The target was a DUF371 domain-containing protein: MNFKIKAKGHKNVLSLHKSTFEITKDKDLSLSGDCIIGLDIDKCMLDFPKEFKEKLANDETIVTVKLKSPNAYDEIVGYGHHDLTLDHPTDIVCRKSDFICSRTLMIKSDKAAIDLNRDLIEDLANGESLDVEIILS

The starting nanobody, numbered sequentially along its chain, was: ELQLVESGGGLVQAGGSLTVSCAASGRTIPPFYMGWSRQAPGKERELVAVIKRGGSTSYADTVKGRFTISRDNAKNTLYLQMNSLKPEDTAMYYCAALSMRGPAELYWGQGTQVTVSG

Predicted structure:
């Protein structure tokens, strides 16, 4: 079961946050948003099919996030959780911790923004496209 | 292995200018994203300026138009030119470098104090 999202980079993408990374419907980014790697997403949590949300809201679900730019690729693995609400209208956040709020897609991620492939981040910092695939297993 | 040492801080009047420097040793800095952060007493560290490997720059809104980051690769040195200084710019200023290969590695200097009076 998978879900695909298209996003855009931005000149202010730094990807330095130690505990999270994020994609958002917002179109602008300041330097203080150091977890945000993708902007202007075409689909958000409200667009998840019911079956996809039900699978994600399960403690045993493994979540794989695949990130692809024109010149680079990365893969991040984390977990679902039964308390995930999956109802945020603009933001999708992956967390190394087990903290859950309305923005949380997955917890116990093996990578945060600072850990992502820096060739990928360089593409995004040049305003290039980002393809996001969320895979549930 | 990368060592970062800041210098050039001091006391300056509001409206004045100051340049701080960061000397790098142990490795050359062209392959790094480099930046300046600041920390005022009782506040969180704030990233104010970044220069990327290709030379493009970005700034926090609070300093945009007043601060200029630059890099001299031959001297292995990063600069922050600060103009139109305000009392709220008073902080310890830290040089930062981010490794661009493999797992990200973030290096910090020990800082240089900038104090803006008035």
């Amino acid at each position: 079961m998978n879900f695909k999202i298209k996003a855009k980079g931005h000149k202010n993408v730094l990807s330095l946050h130690k505990s999270t990374f994020e994609i958002t419907k917002d179109k602008d980014l300041s330097l203080s948003g150091d977890c945000i790697i993708g902007l202007d997403i075409d689909k958000c949590m409200l667009d998840f099919p019911k079956e996809f949300k039900e699978k994600l809201a399960n403690d045993e679900t493994i979540v794989t996030v695949k990130l692809k730019s024109p010149n680079a690729y990365d893969e991040i693995v984390g977990y679902g959780h039964h308390d995930l609400t999956l109802d945020h209208p603009t933001d999708i956040v992956c967390r190394k911790s087990d903290f859950i709020c309305s923005r949380t897609l997955m917890i116990k991620s093996d990578k945060a923004a600072i850990d992502l492939n820096r060739d990928l981040i360089e593409d995004l910092a040049n305003g290039e496209s980002l393809d996001v695939e969320i895979i549930l297993s | 292995e990368l060592q970062l040492v800041e210098s050039g801080g001091g006391l300056v009047q509001a409206g004045g200018s100051l340049t701080v420097s960061c000397a790098a040793s142990g490795r050359t800095i062209p392959p790094f994203y480099m930046g300046w952060s600041r920390q005022a007493p009782g506040k969180e560290r704030e990233l104010v300026a970044v220069i990327k490997r290709g030379g493009s720059t970005s700034y926090a809104d609070t300093v945009k138009g007043r601060f200029t980051i630059s890099r001299d690769n031959a001297k292995n040195t990063l600069y922050l030119q600060m103009n139109s200084l305000k009392p709220e710019d008073t902080a310890m200023y830290y040089c930062a470098a981010l490794s661009m290969r493999g797992p990200a590695e973030l290096y910090w200097g020990q800082g240089t104090q900038v104090t803006v009076s008035g």

All structures and binding effects described here were predicted by a model, and experiments might show otherwise.

The first candidate was Y33W/R53N. In CDR1, Y33 only grazed target A125, while R53 in CDR2 formed a salt bridge with target E122. The calculation strongly favored the pair, which became the current lead. W33 packed against target L14 and A125, N53 hydrogen-bonded to E122, and the binder's framework L47 reached target L31. The larger indole probably covered this nonpolar patch better, though the two mutations were not separated.

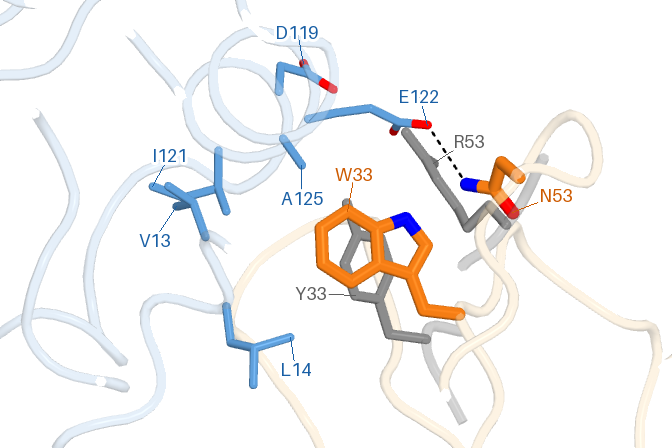
Y33W/R53N, with old side chains in gray, new ones in orange, and target residues including L14, E122 and A125 in blue. Dashes in these pictures mark polar contacts in a single prediction; only those that persist from model to model count as bonds in the text.

M100V/A104E altered CDR3, where M100 lay against target R118 and E122, and A104 against R118. It scored far below the current lead, and no reliable binding pose emerged. Valine may have lacked methionine's reach, or glutamate may have been too large and polar for the alanine site.

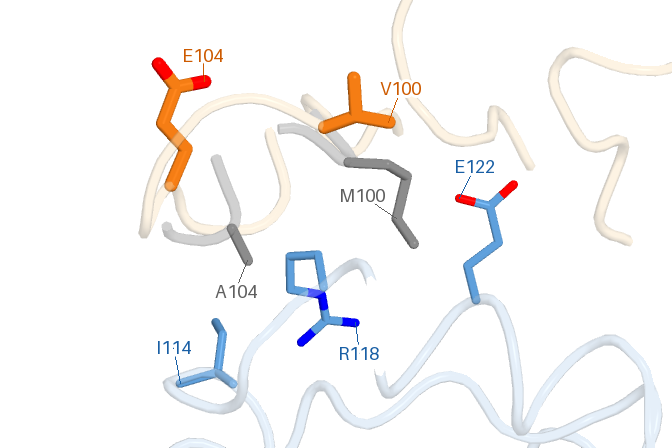
M100V/A104E beside target I114, R118 and E122.

W33Y/Y59R replaced the tryptophan resting on target L14 and A125, along with a CDR2 tyrosine that skimmed target L31. Binding was predicted to weaken greatly. Yet Y33 kept both packing partners and hydrogen-bonded to the backbone of target V13, while R59 remained marginal, so the contacts did not explain the loss.

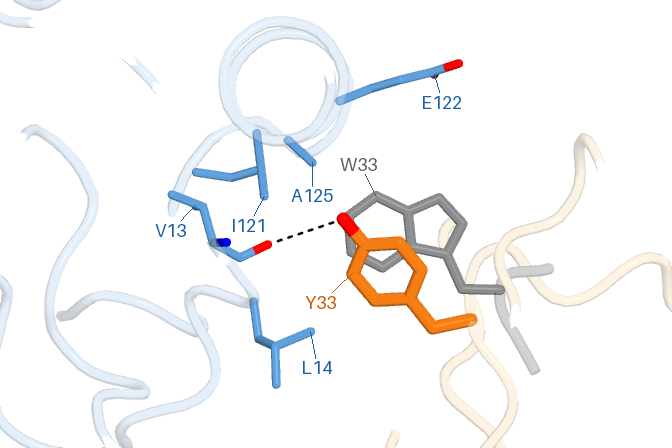
W33Y among target V13, L14, I121, E122 and A125.

In N53R/E105Y, the asparagine had been hydrogen-bonded to target E122, and the CDR3 glutamate had no stable target contact. This candidate scored above the current lead and replaced it. R53 restored the salt bridge, and packing against E122 passed from binder M100 to W33. Y105 found no steady partner. Charge pairing was a plausible reason, although removing the glutamate could have contributed indirectly.

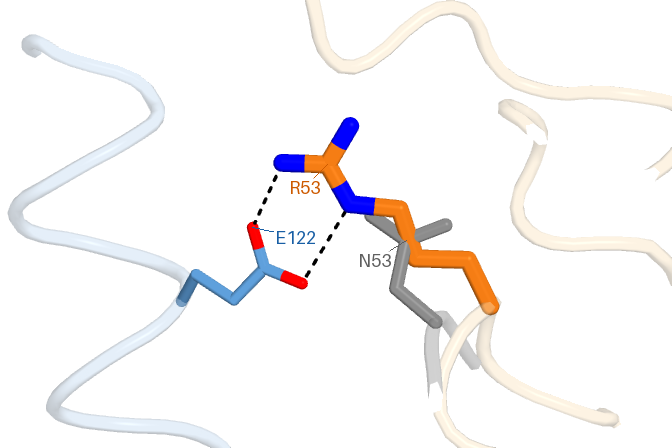
N53R opposite target E122.

Next came K52R/M100Y. K52 in CDR2 hydrogen-bonded to the target backbone at K11 and A125, and M100 leaned on target R118. The calculation heavily disfavored the change. R52 kept the bond to K11 but merely packed against A125, and Y100 still met R118. The pose shifted, creating contacts elsewhere but taking binder W33 off target E122 and A125, and binder V50 off target L31. Lysine's compact ammonium group may have fitted between the backbone carbonyls better than a broad guanidinium.

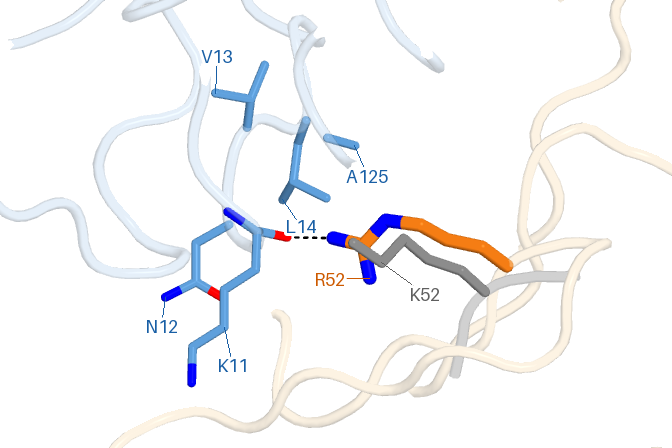
K52R with target K11, N12, V13, L14 and A125.

T28D/P30R/W33Y lay entirely in CDR1. T28 and P30 had no lasting contact with the target, whereas W33 sat against its L14, E122 and A125. The result was expected to be a much weaker binder. D28 and R30 stayed unengaged, and Y33 only brushed the tryptophan's partners. Although binder A104 gained target I114, looser packing by the smaller ring seemed the likeliest cause.

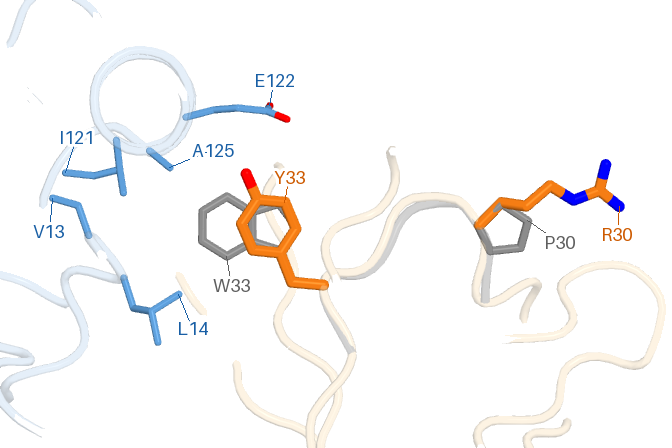
W33Y and P30R, shown with target residues including L14, E122 and A125.

S58I/A104E changed a CDR2 serine that hydrogen-bonded to target N12 and touched target L31, plus the alanine against target R118. It was predicted to be very harmful, and the nanobody could not be placed with confidence. Isoleucine has no hydroxyl to offer N12, but A104E had also appeared in an earlier large loss, so either could have been responsible.

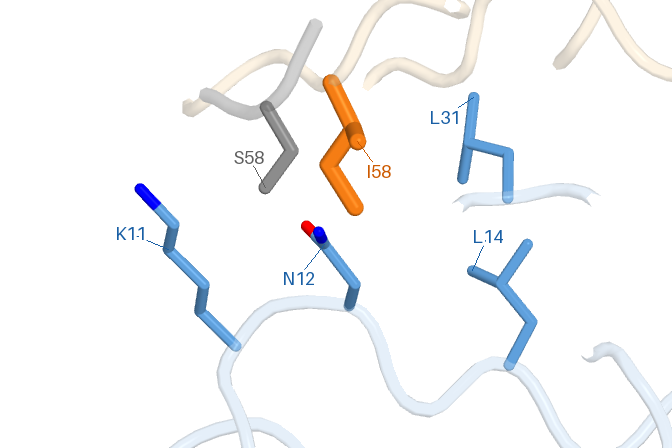
S58I near target K11, N12, L14 and L31.

With L98R/L106F, two CDR3 leucines changed: L98 packed against target L16, and L106 just reached it. This candidate scored well below the current lead and gave no dependable pose. Putting a charge against a hydrophobic side chain was probably costly, though the bulkier phenylalanine may also have mattered.

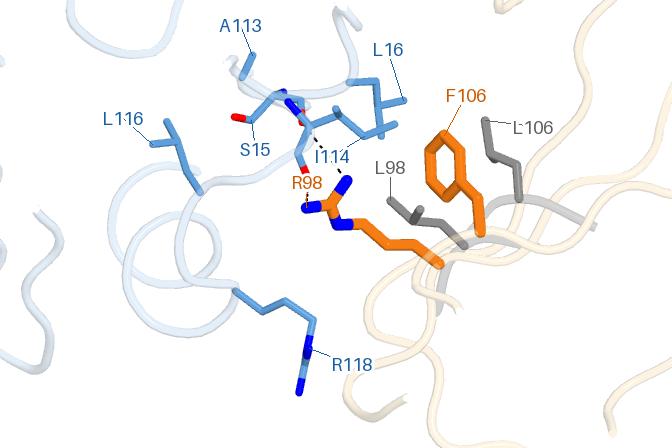
L98R/L106F with target residues including L16, I114 and R118.

R53Y/S99R exchanged the arginine paired with target E122 and a CDR3 serine in glancing contact with target R118. The calculation predicted a large weakening of binding and left the pose uncertain. Tyrosine could not supply the salt bridge, and R99 might have been repelled by R118.

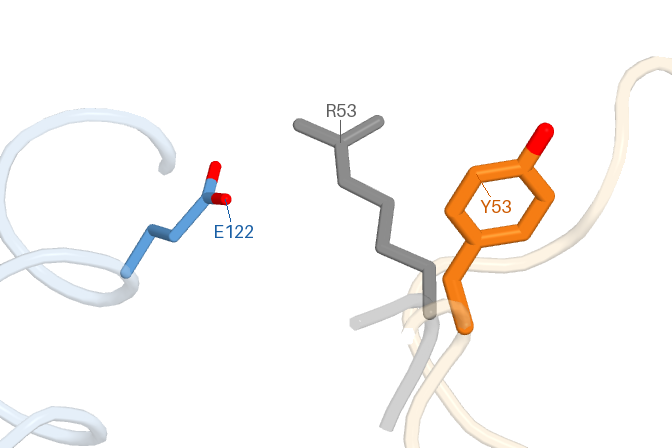
R53Y beside target E122.

F32Y/S99Y involved F32 in CDR1, which had no persistent target contact, and the same serine at the edge of target R118. It was disfavored by the calculation. Neither tyrosine engaged the target steadily, and the contacts offered no clear explanation.

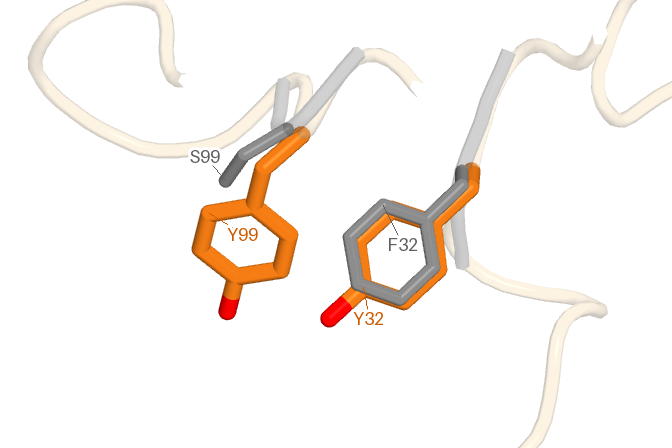
F32Y/S99Y, with no target residue near enough to be drawn.

K52M/S58Q replaced the lysine bonded to the backbone of target K11 and A125, and the serine at target N12 and L31. A far weaker binder was expected, with no trustworthy pose to inspect. Methionine approximates lysine's shape but its side chain cannot donate hydrogen bonds, and glutamine may have been too long for the serine's place.

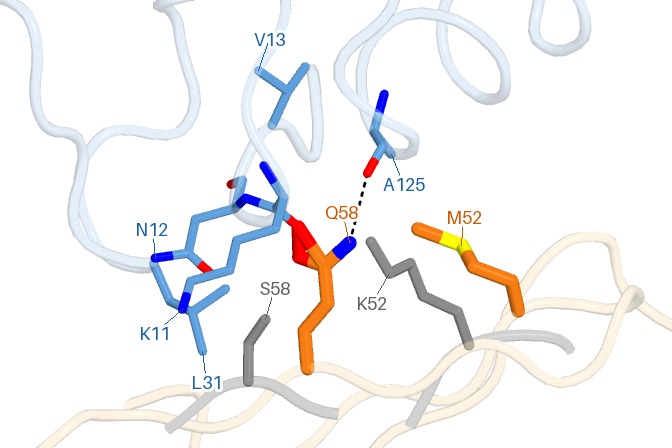
K52M/S58Q among target K11, N12, V13, L31 and A125.

In G54N/S56I/P103T, none of the original residues, two in CDR2 and one in CDR3, contacted the target consistently. The combination scored far below the current lead. N54 hydrogen-bonded to target N126 and I56 lightly touched it, while binder L47 lost target L31. That lost packing, or a looser CDR3 without its proline, may have outweighed the new bond.

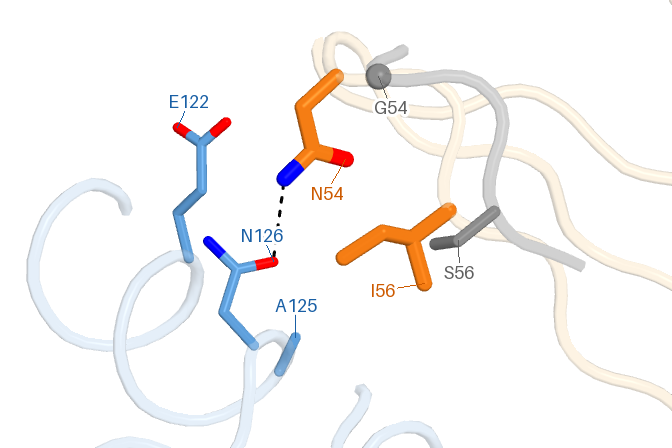
G54N and S56I near target E122, A125 and N126.

K52D/R53Q/S58Y changed the CDR2 residues that engaged, respectively, the target's K11 and A125 backbone, its E122, and its N12 and L31. The mutations were predicted to be severely harmful, and no convincing pose was found. Aspartate facing backbone carbonyls, loss of the salt bridge and crowding by tyrosine were all plausible causes.

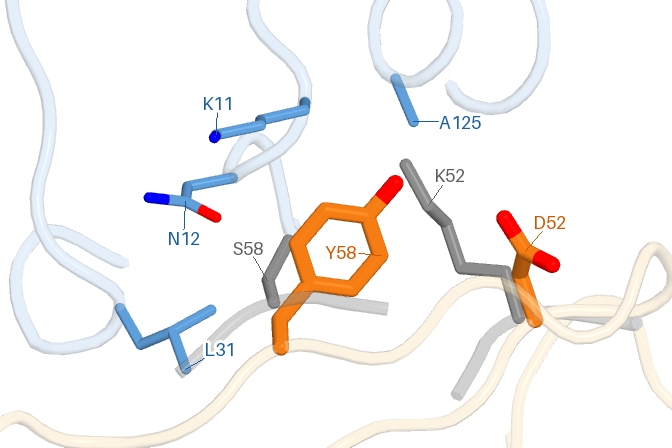
K52D and S58Y with target K11, N12, L31 and A125.

T28P/V50L/G54N combined two positions lacking steady target contacts with V50 in CDR2, which rested on target L31. It was predicted to strengthen binding and became the current lead. N54 again hydrogen-bonded to target N126, L50 only grazed target L14, and P28 remained unengaged. Binder L47 gained packing against L14, as did binder M100 against target E122. The bond and the repacking may both have helped, but G54N had also been part of a disfavored candidate and could not take the credit alone.

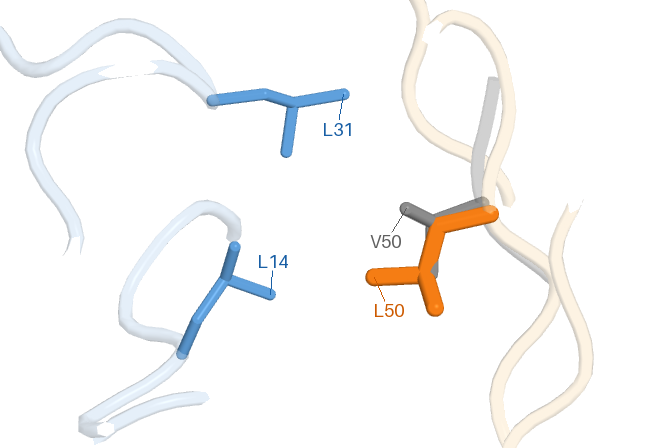
V50L with target L14 and L31.

K52R/M100Y was then tried on this background, where K52 still bridged the backbone of target K11 and A125, and M100 touched target R118 and E122. It scored below the current lead. R52 bonded only to K11, Y100 made no stable contact, and binder A104 lost R118. As before, arginine did not reproduce lysine's bridge, and poorer CDR3 packing probably added to the cost.

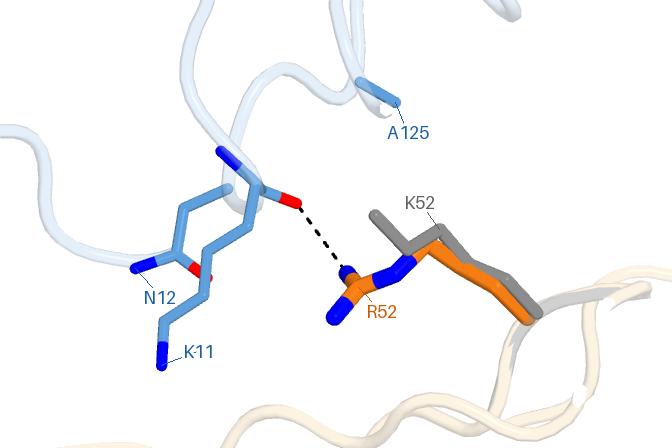
K52R beside target K11, N12 and A125.

W33Y/Y59R also recurred, with W33 now hydrogen-bonded to target E122 and packed against it and target A125, and Y59 still skimming target L31. The calculation strongly disfavored it. Y33 bonded to E122 and packed against target L14 instead, while R59 stayed peripheral. Binder L50 took over from L47 against L14, and binder N54 lost target N126. The smaller ring may have supported the surrounding contacts less well.

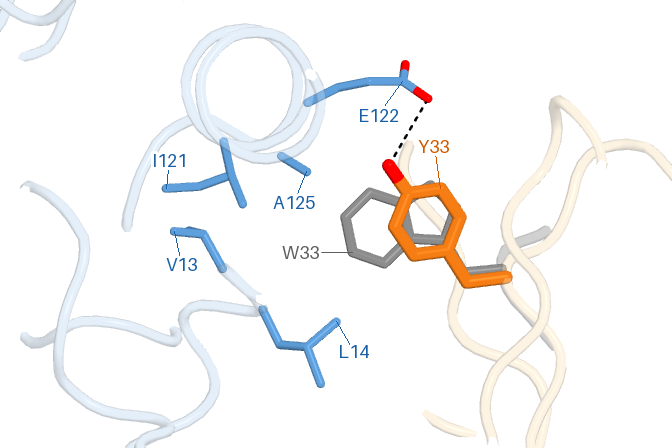
W33Y with target V13, L14, I121, E122 and A125.

K52N/Y105E replaced the lysine spanning the backbone of target K11 and A125, and a tyrosine without a steady partner. Predicted binding weakened sharply. N52 only brushed target N126, and E105 made no lasting contact. Asparagine was probably too short to span the carbonyls, although the returning glutamate may have shared the blame.

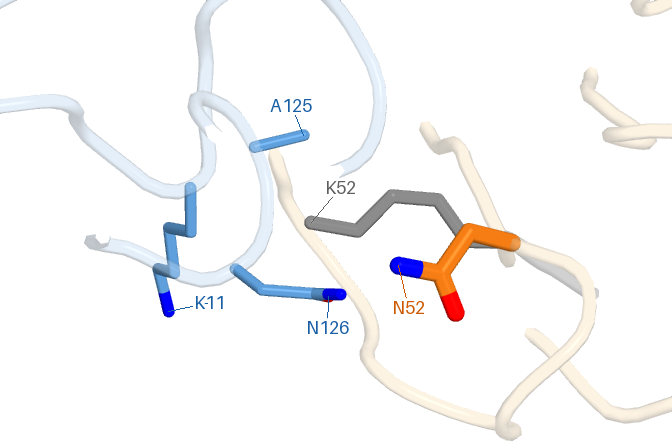
K52N near target K11, A125 and N126.

The best design overall carried T28P/Y33W/V50L/G54N/E105Y and scored far above the start, with a confidently predicted interface: ELQLVESGGGLVQAGGSLTVSCAASGRPIPPFWMGWSRQAPGKERELVALIKRNGSTSYADTVKGRFTISRDNAKNTLYLQMNSLKPEDTAMYYCAALSMRGPAYLYWGQGTQVTVSG

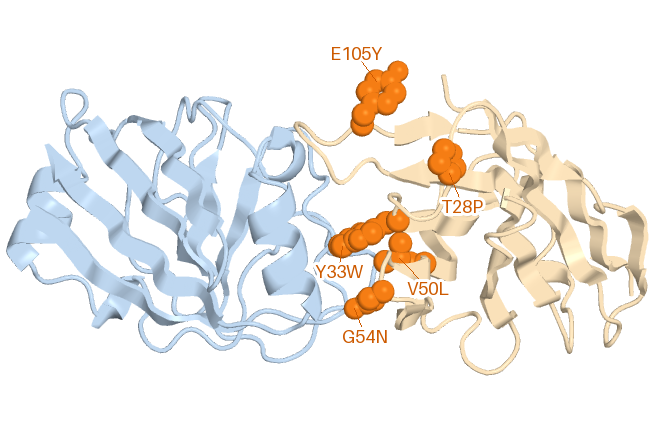
The whole final complex, with the target in pale blue, the binder in pale orange, and side chains that differ from the start as orange spheres.

Taken together, the predictions favored a binder with a large aromatic at position 33, tryptophan rather than tyrosine, lying against E122 and A125 of the target helix. Beside it they favored a polar CDR2: K52 donating hydrogen bonds to the backbone of target K11 and A125, R53 pairing with target E122, N54 bonding to target N126, and the small hydroxyl-bearing S58 meeting target N12. The target's loop leucines were matched by nonpolar side chains, with binder L47 against L14 and L31, and binder L98 against L16. In CDR3, the flexible M100 and small A104 packed against target R118, and R101 formed a salt bridge with target D119 in the final model, though that position was never varied.

The calculation disfavored candidates that replaced binder K52, returned W33 to tyrosine, enlarged S58 or S99, swapped M100 for valine or tyrosine, or put a charge at position 98 or 104. Because mutations always came in groups, each of these preferences remained an inference from the pattern across candidates.